Scientist: The binder covers a mostly helical face of a louse chemosensory protein, along with a short loop and the chain's end.

The target is: MALKDKRYLQRQLKCTLGEAPCDPVGRRLRTLAPLVVRGSCPQCTPQETRQIQKVLLHMQRNFPKEWAKIVRTYQ

The starting antibody Fv is: VH: EVKLEESGAELVRPGASVTLSCAASGYTFTDDIIHWVKQPPVGGLEWIGTLWPGSDATAYNQNFKGRATLTADKSSSTAYMELRSLTSEDSAVYYCTRTVYEEVDDMIVPSMKYWGQGTSVTVSS VL: DIQMTQSPSSLSASLGGKVTITCQSSQDIFNFVGWYQHKPGKGPRLLIHYSSYLEPDIPSRFSGSGSGRDYSFSISNLEPEDTATYYCLQYFSLFSTFGAGTKLELK

Computed backbone of the complex, before any changes:
């Protein structure tokens, strides 16, 4: 996971918002992140759930405007 | 250093509205997140909603959606909560709280760490 | 919504003793649990975040543990200032949920 690569993470954030193309990681995030945000991803493994939450928390801290768009989209 | 100063006690009638304020100091108001929390006389604390002052985005607990409105005034670093159509069930202490991100192992986790002193709202007929 | 079932609702304990408070979530929350102390007239005080991590300046006699759905909070060497109401908070989901609280009194 490229959590320390801020530019890569920003592109994946934009992918989840429909603002950039998705790579395979971005597609998985776009599919699963709404479920994790709402507090349940039954199709996630526990390891996936922790990794997705790690990415979402990183976004929340470092990409607040993009995070706010995700909150508006998926609440 | 970080302070959240809330407005004073309110006595209101059923059906009215109230607006509570939370004046922030000691940090950059637009960089972080403000939550509002209800403390009823009986029962546990209840999260009301979240305001992102930098973008004016908001999210609400379903129990308060449509009755609560969270806003901010960036020039005064003050967050506001308007609560409408008050009933006796709204009698409570209301807190504003600021999220702080703390590093734990390989995680950066949010915590509601800094809290205002609370505003008492009493709804009586 | 994720529910947090906190036990017990109240406790009475002796100075110098130890108490344990538990919270059970309605689903796995992966250690996204905070523990708060609340005294009348003041805002809640964060003691422990991420299940087991002490906040700065919080005495080590406070501790937390747990995993999955089962989380515990303990206070050892109880002091008079520990009289308060204690809450767990899950923040795994966007919609945070507090436990109902535990009122602790010292004899």
């Amino acid at each position: 996971m490229a959590l320390k690569d801020k530019r890569y993470l920003q592109r994946q954030l934009k992918c989840t918002l429909g603002e950039a193309p998705c790579d395979p990681v971005g597609r998985r995030l776009r599919t699963l992140a709404p479920l994790v945000v709402r507090g349940s991803c039954p199709q996630c493994t526990p390891q996936e759930t922790r990794q997705i939450q790690k990415v979402l928390l990183h976004m929340q801290r470092n990409f607040p405007k993009e995070w706010a768009k995700i909150v508006r989209t998926y609440q | 250093e970080v302070k959240l100063e809330e407005s004073g006690a309110e006595l209101v009638r059923p059906g009215a509205s109230v607006t509570l304020s939370c004046a922030a100091s000691g940090y950059t108001f637009t960089d972080d997140i403000i939550h509002w929390v209800k403390q009823p006389p009986v029962g546990g604390l209840e999260w009301i909603g979240t305001l992102w002052p930098g973008s004016d985005a908001t999210a609400y607990n379903q129990n308060f959606k449509g009755r609560a409105t969270l806003t901010a005034d960036k020039s005064s670093s003050t967050a506001y909560m308007e609560l409408r159509s008050l009933t006796s069930e709204d009698s409570a202490v209301y807190y504003c709280t600021r999220t702080v991100y703390e590093e734990v192992d390989d995680m950066i986790v949010p915590s509601m760490k800094y809290w205002g002193q609370g505003t008492s709202v009493t709804v009586s007929s | 919504d994720i529910q947090m079932t906190q036990s017990p609702s109240s406790l009475s304990a002796s100075l110098g003793g130890k108490v344990t408070i538990t919270c059970q979530s309605s689903q796995d929350i992966f250690n996204f649990v905070g523990w708060y102390q609340h005294k009348p007239g003041k805002g809640p005080r964060l003691l422990i975040h991420y299940s087991s991590y002490l906040e700065p300046d919080i005495p080590s006699r406070f501790s937390g543990s747990g995993s999955g759905r089962d989380y515990s909070f303990s206070i050892s060497n109880l002091e008079p200032e520990d009289t308060a109401t204690y809450y767990c908070l899950q923040y795994f989901s966007l919609f945070s949920t507090f436990g109902a609280g535990t009122k602790l009194e010292l004899k």

Colleague: Every structure and effect here comes from a prediction model, with no binding measurements behind it. Numbering is sequential along each chain. Binder residues carry VH or VL, and the rest are the target's.

Scientist: VL F30, in CDR-L1, rests on P46 and T49. Does VL F30->I hurt or help predicted binding?

Colleague: It helps, and becomes the best design so far. The isoleucine keeps T49 and trades P46 for R50, while VL Q27 settles against G39 and VL L94 against W67. A compact, branched side chain may fit this helix better than a ring.

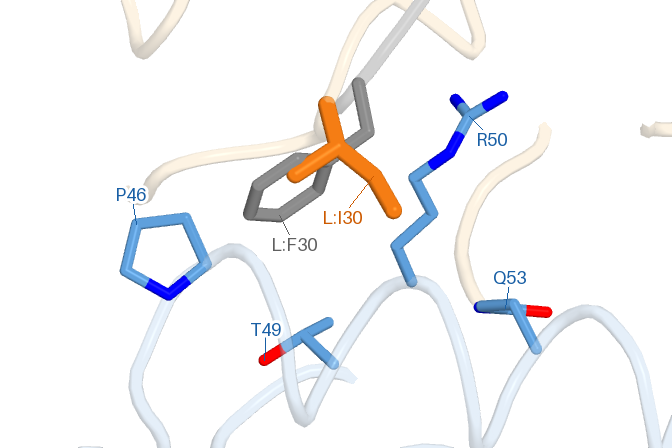
VL F30->I beside P46, T49, R50 and Q53, with the old side chain gray, the new one orange and the target's residues blue. Here and below, any dashes link polar atoms that lie close in one sampled model; some don't hold up in repeat predictions, and the text doesn't count them.

Scientist: Nearby, VL D28 only grazes P46. Does VL D28->E enhance predicted binding?

Colleague: No, it is essentially unaltered, so the aspartate stays. The longer glutamate reaches P46, but that contact seems to be worth little.

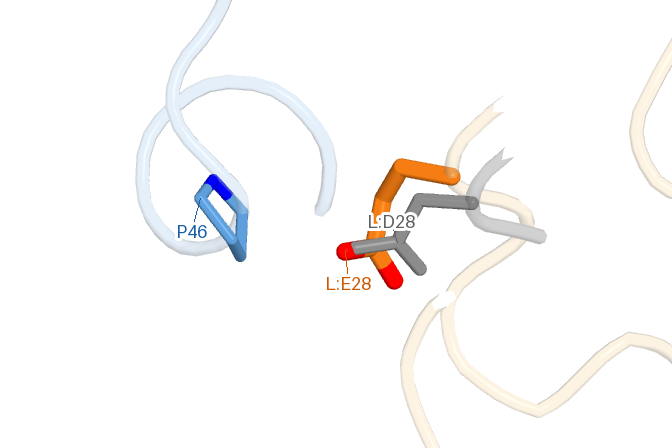
VL D28->E beside P46.

Scientist: VH P110, in CDR-H3, sits against L57. Does VH P110->E lose or gain predicted affinity?

Colleague: It loses a great deal. The glutamate hardly reaches L57 or Q60, and VL F32 loses L57, VH Y101 loses Q60 and VL Q27 its packing on G39. A charge probably suits this hydrophobic spot poorly, and proline may also brace the loop.

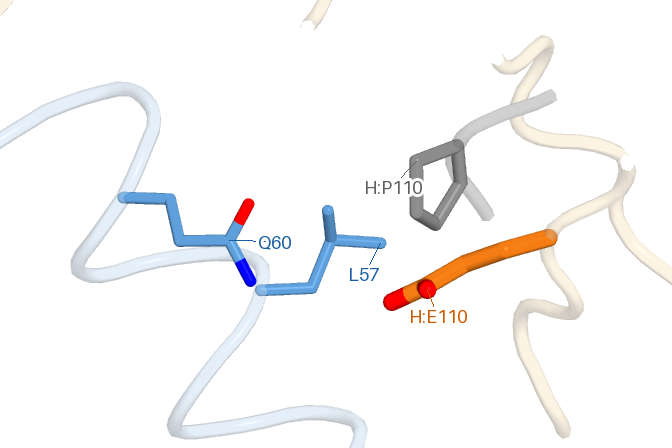
VH P110->E beside L57 and Q60.

Scientist: In CDR-H2, VH W52 contacts Q60, W67 and V71, and VH S55 contacts P64. VL Q27 touches G39 and hydrogen-bonds to the S40 backbone. VL L94, in CDR-L3, touches V37, W67 and V71, pairing backbones with V37. My budget only covers predicted improvements. Does VH W52->Y/VH S55->D/VL Q27->Y/VL L94->T qualify?

Colleague: It doesn't; predicted binding goes down. VL Y27 spreads over G39, S40 and C41, but VL T94 keeps only V71 and loses the backbone bond. VH Y52 shifts to P64 and W67, and VH D55 makes little contact. Losing V37 may matter, though four substitutions share the blame.

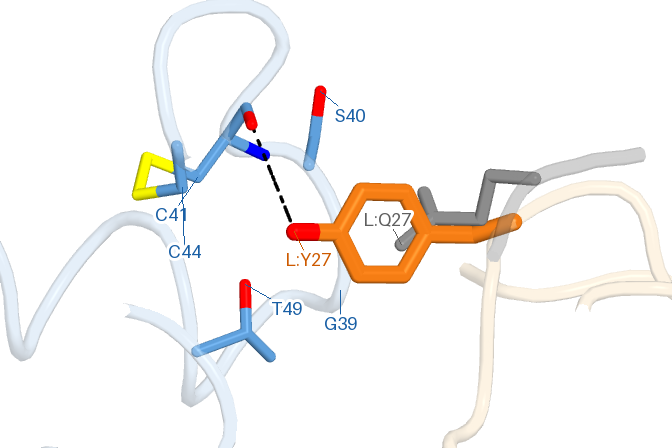
VL Q27->Y beside G39, S40, C41, C44 and T49.

Scientist: VH W52 still has Q60, W67 and V71, and VH I108, in CDR-H3, touches R61. VH P53 and VL Y91 make no steady contact. If we swap in VH W52->Y/VH P53->V/VH I108->L/VL Y91->S, does the modelled binder hold on any differently?

Colleague: Yes, it holds on better, and all four carry into the best design so far. VH Y52 keeps the tryptophan's partners, VH L108 adds L57, and VL L94 trades W67 for Q75. VH V53 and VL S91 stay off the target but could influence loop shape. No single substitution can take the credit.

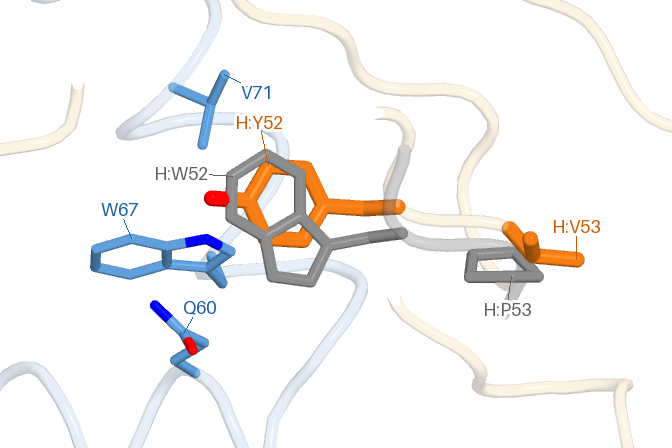
VH W52->Y/VH P53->V beside Q60, W67 and V71.

Scientist: VL L94 now touches V37, V71 and Q75, with its backbone bond to V37. Is VL L94->A predicted to be harmful or helpful to the complex?

Colleague: Harmful. Alanine keeps the backbone bond but loses all three packing contacts, and VH Y52 comes off Q60. The leucine apparently fills a hydrophobic space that a methyl group cannot.

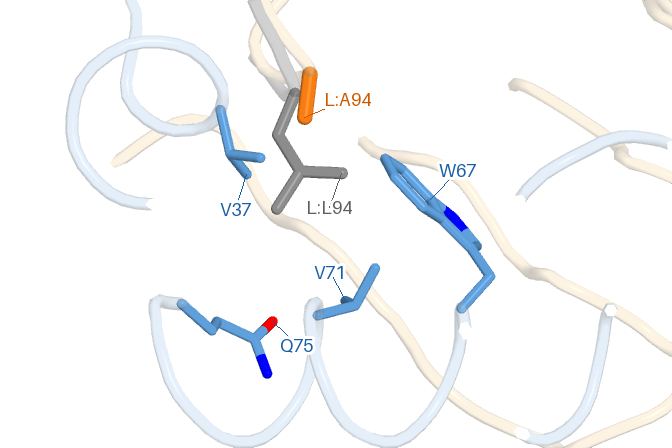
VL L94->A beside V37, W67, V71 and Q75.

Scientist: VL F92, also in CDR-L3, lies against V36, G39, T49 and Q53, and its backbone hydrogen-bonds to Q53. Say whether VL F92->W hurts or helps predicted binding.

Colleague: It hurts badly. The model cannot place the binder with confidence, so there are no new contacts to read. The larger ring may overfill a snug site.

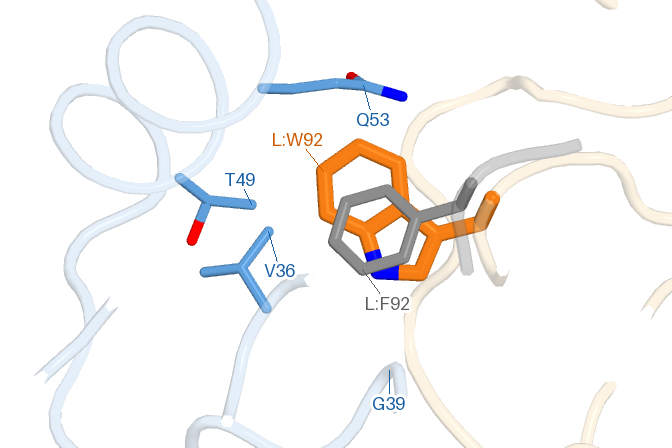
VL F92->W beside V36, G39, T49 and Q53.

Scientist: VH Y52 and VL L94 share V71, the VH T58 backbone bonds to Q75, and VL F32, in CDR-L1, covers Q53 and L57. Does VH Y52->V/VH T58->I/VL F32->V/VL L94->V enhance predicted binding?

Colleague: No, it reduces it sharply. VH I58 adds W67, A68 and V71, and VL V94 still touches V37, but without the backbone bond. VH V52 gives up Q60 and V71, VL V32 has no steady partner, and VH K74 nears the like-charged K65. The three valines may be too short, though none is isolated.

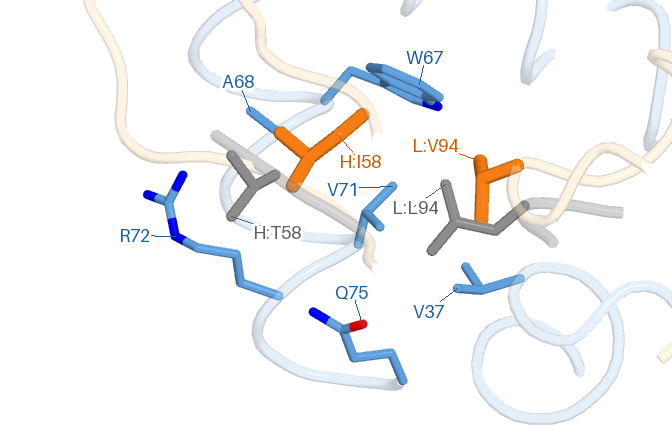
VL L94->V/VH T58->I beside V37, W67, A68, V71, R72 and Q75.

Scientist: VL V33, in CDR-L1, has no steady contact with the target. Does VL V33->I lose or gain predicted affinity?

Colleague: Neither, so the valine stays. Isoleucine also stays clear of the target, which probably explains why its extra carbon matters so little.

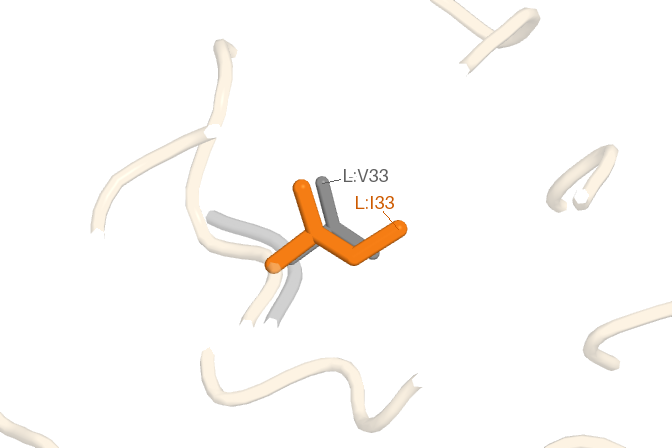
VL V33->I, with no target residue close enough to draw.

Scientist: The VH S55 backbone now hydrogen-bonds to R72. Does VH S55->P qualify as a predicted improvement?

Colleague: It doesn't; predicted binding is flat, and serine stays. Proline keeps that bond and adds P64 and A68, while the VH D56 backbone also bonds to R72. The contacts don't explain why nothing is gained.

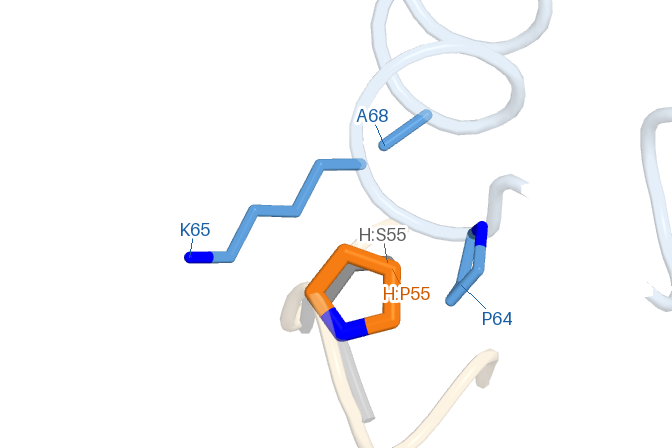
VH S55->P beside P64, K65 and A68.

Scientist: VH L108 touches L57 and R61. VL I30 by now spans P46, T49, R50 and Q53, VL F92 sits between V36 and Q53, and VL F95, in CDR-L3, touches Q75. With VH L108->D/VL I30->L/VL F92->P/VL F95->M, does the modelled hold change?

Colleague: Yes, it loses much of its hold, and the binder shifts. VH D108 only brushes its partners, and VL M95 has none that last. VL L30 moves to G39 and Q53, VL P92 bonds through its backbone to Q60, and VH Y52 leaves W67 for P64. Removing so much hydrophobic bulk together plausibly unseats the interface.

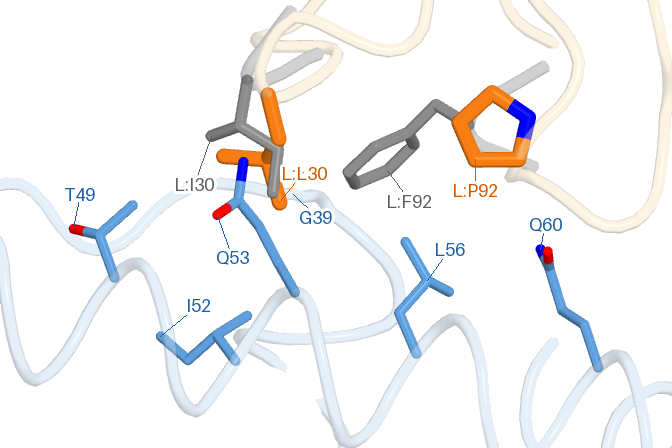
VL I30->L/VL F92->P near G39, T49, I52, Q53, L56 and Q60, with the old binder laid onto the new pose.

Scientist: VH L108->I restores the starting residue where leucine touches L57 and R61. Is it harmful or helpful in the prediction?

Colleague: Neither; it is roughly neutral, and leucine stays. Isoleucine loses L57, while salt bridges form from VH E103 to R61 and VH D106 to R50. These may compensate, and the result suggests the leucine alone doesn't explain the earlier gain.

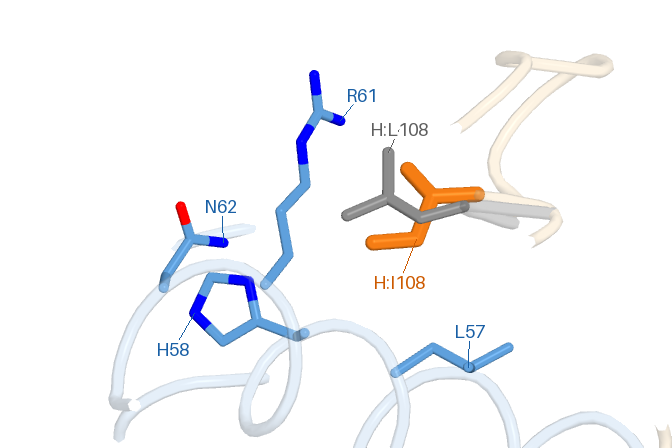
VH L108->I beside L57, H58, R61 and N62.

Scientist: VH S55 bonds to R72, VH L108 and VH P110 share L57, and VL I30 lies along P46 to Q53. Does VH S55->A/VH L108->I/VH P110->E/VL I30->F hurt or help predicted binding?

Colleague: It hurts severely, and no reliable pose emerges. VH P110->E is the likeliest cause, given its large cost alone, but this mutant also undoes the favorable substitution at VL 30.

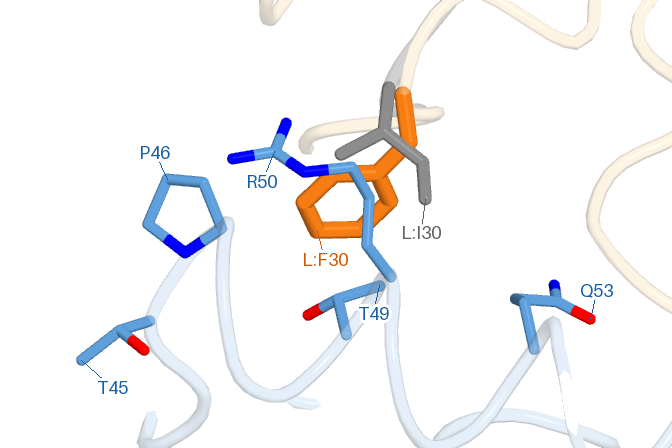
VL I30->F near T45, P46, T49, R50 and Q53, with the mutant laid onto the earlier design's pose.

Scientist: VH A59, in CDR-H2, just skims V71 and Q75. VL F32 and VL F92 share Q53, and VL L94 lies between V37 and V71. Does VH A59->F/VL F32->Y/VL F92->W/VL L94->Q enhance predicted binding?

Colleague: No, it falls steeply, and the binder's placement is uncertain. VL F92->W does that by itself, so we learn little about the other three.

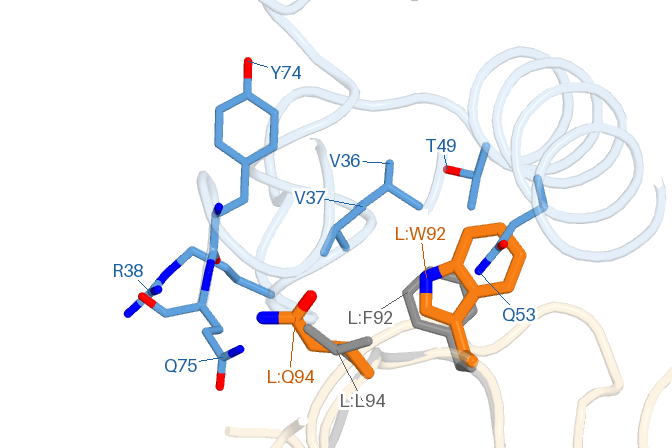
VL F92->W/VL L94->Q near V36, V37, R38, T49, Q53, Y74 and Q75, with the mutant laid onto the earlier design's pose.

Scientist: VH Y101, in CDR-H3, lies on Q60 and R61 and hydrogen-bonds to Q60. Does VH Y101->K lose or gain predicted affinity?

Colleague: It loses heavily, leaving no trustworthy pose. Lysine removes the flat ring and its hydroxyl, and would put a positive charge near R61. Either could be responsible.

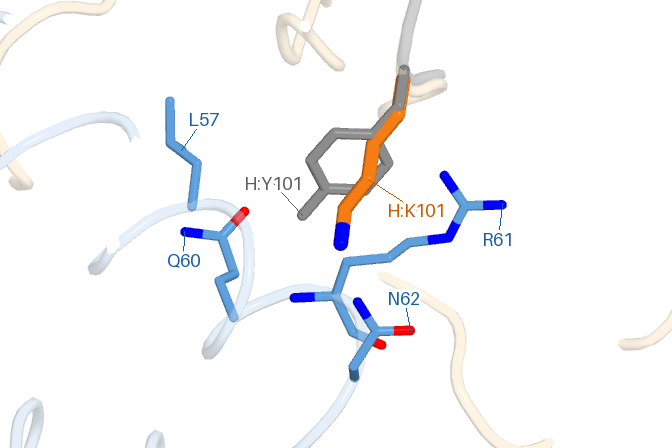
VH Y101->K near L57, Q60, R61 and N62, with the mutant laid onto the earlier design's pose.

Scientist: VH Y52 and VH Y101 both meet Q60, VH P110 meets L57, and VL F95 meets Q75. Does VH Y52->L/VH Y101->I/VH P110->F/VL F95->Y earn a place in my budget?

Colleague: It doesn't; predicted binding drops a long way, with no dependable pose. Removing both rings around Q60 or crowding L57 could explain it, but the effects can't be separated.

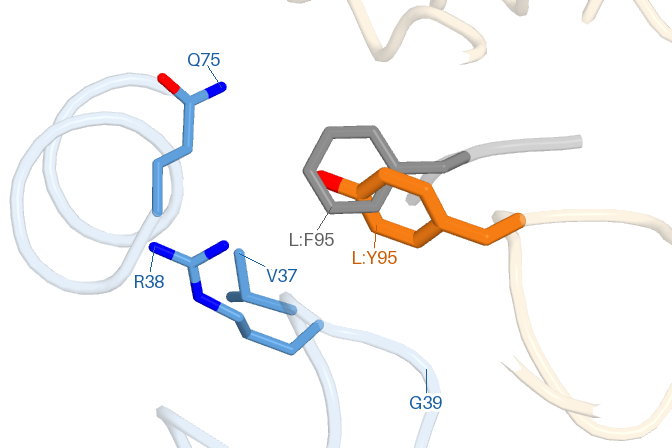
VL F95->Y beside V37, R38, G39 and Q75.

Scientist: Which design comes out best overall?

Colleague: The one carrying VH W52->Y/VH P53->V/VH I108->L/VL F30->I/VL Y91->S. It is predicted to bind better than the start, with moderate confidence in its interface.

Its sequences are: VH: EVKLEESGAELVRPGASVTLSCAASGYTFTDDIIHWVKQPPVGGLEWIGTLYVGSDATAYNQNFKGRATLTADKSSSTAYMELRSLTSEDSAVYYCTRTVYEEVDDMLVPSMKYWGQGTSVTVSS VL: DIQMTQSPSSLSASLGGKVTITCQSSQDIINFVGWYQHKPGKGPRLLIHYSSYLEPDIPSRFSGSGSGRDYSFSISNLEPEDTATYYCLQSFSLFSTFGAGTKLELK

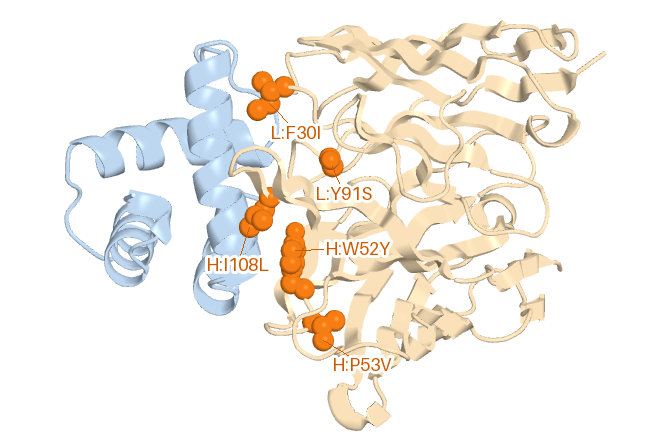
The whole final complex, with the target pale blue, the binder pale orange and the side chains that differ from the start as orange spheres.

Scientist: So what does this target want from a binder?

Colleague: The predictions favor close-fitting hydrophobic and aromatic side chains. That means phenylalanine at VL 92 between V36 and Q53, leucine at VL 94 across V37 and V71, and isoleucine at VL 30 along T49 and R50. In VH, they favor tyrosine at 101 against Q60 and R61, and proline at 110 against L57. Rings at VH 52 and VL 32 also look useful, though that evidence comes from combined mutants. VL 28, VL 33, VH 55 and VH 108 each tolerate one alternative without gain.

The predictions argue against enlarging VL 92, trimming VL 94, or putting glutamate at VH 110 or lysine at VH 101. Extra contacts at the edges do not by themselves improve predicted binding.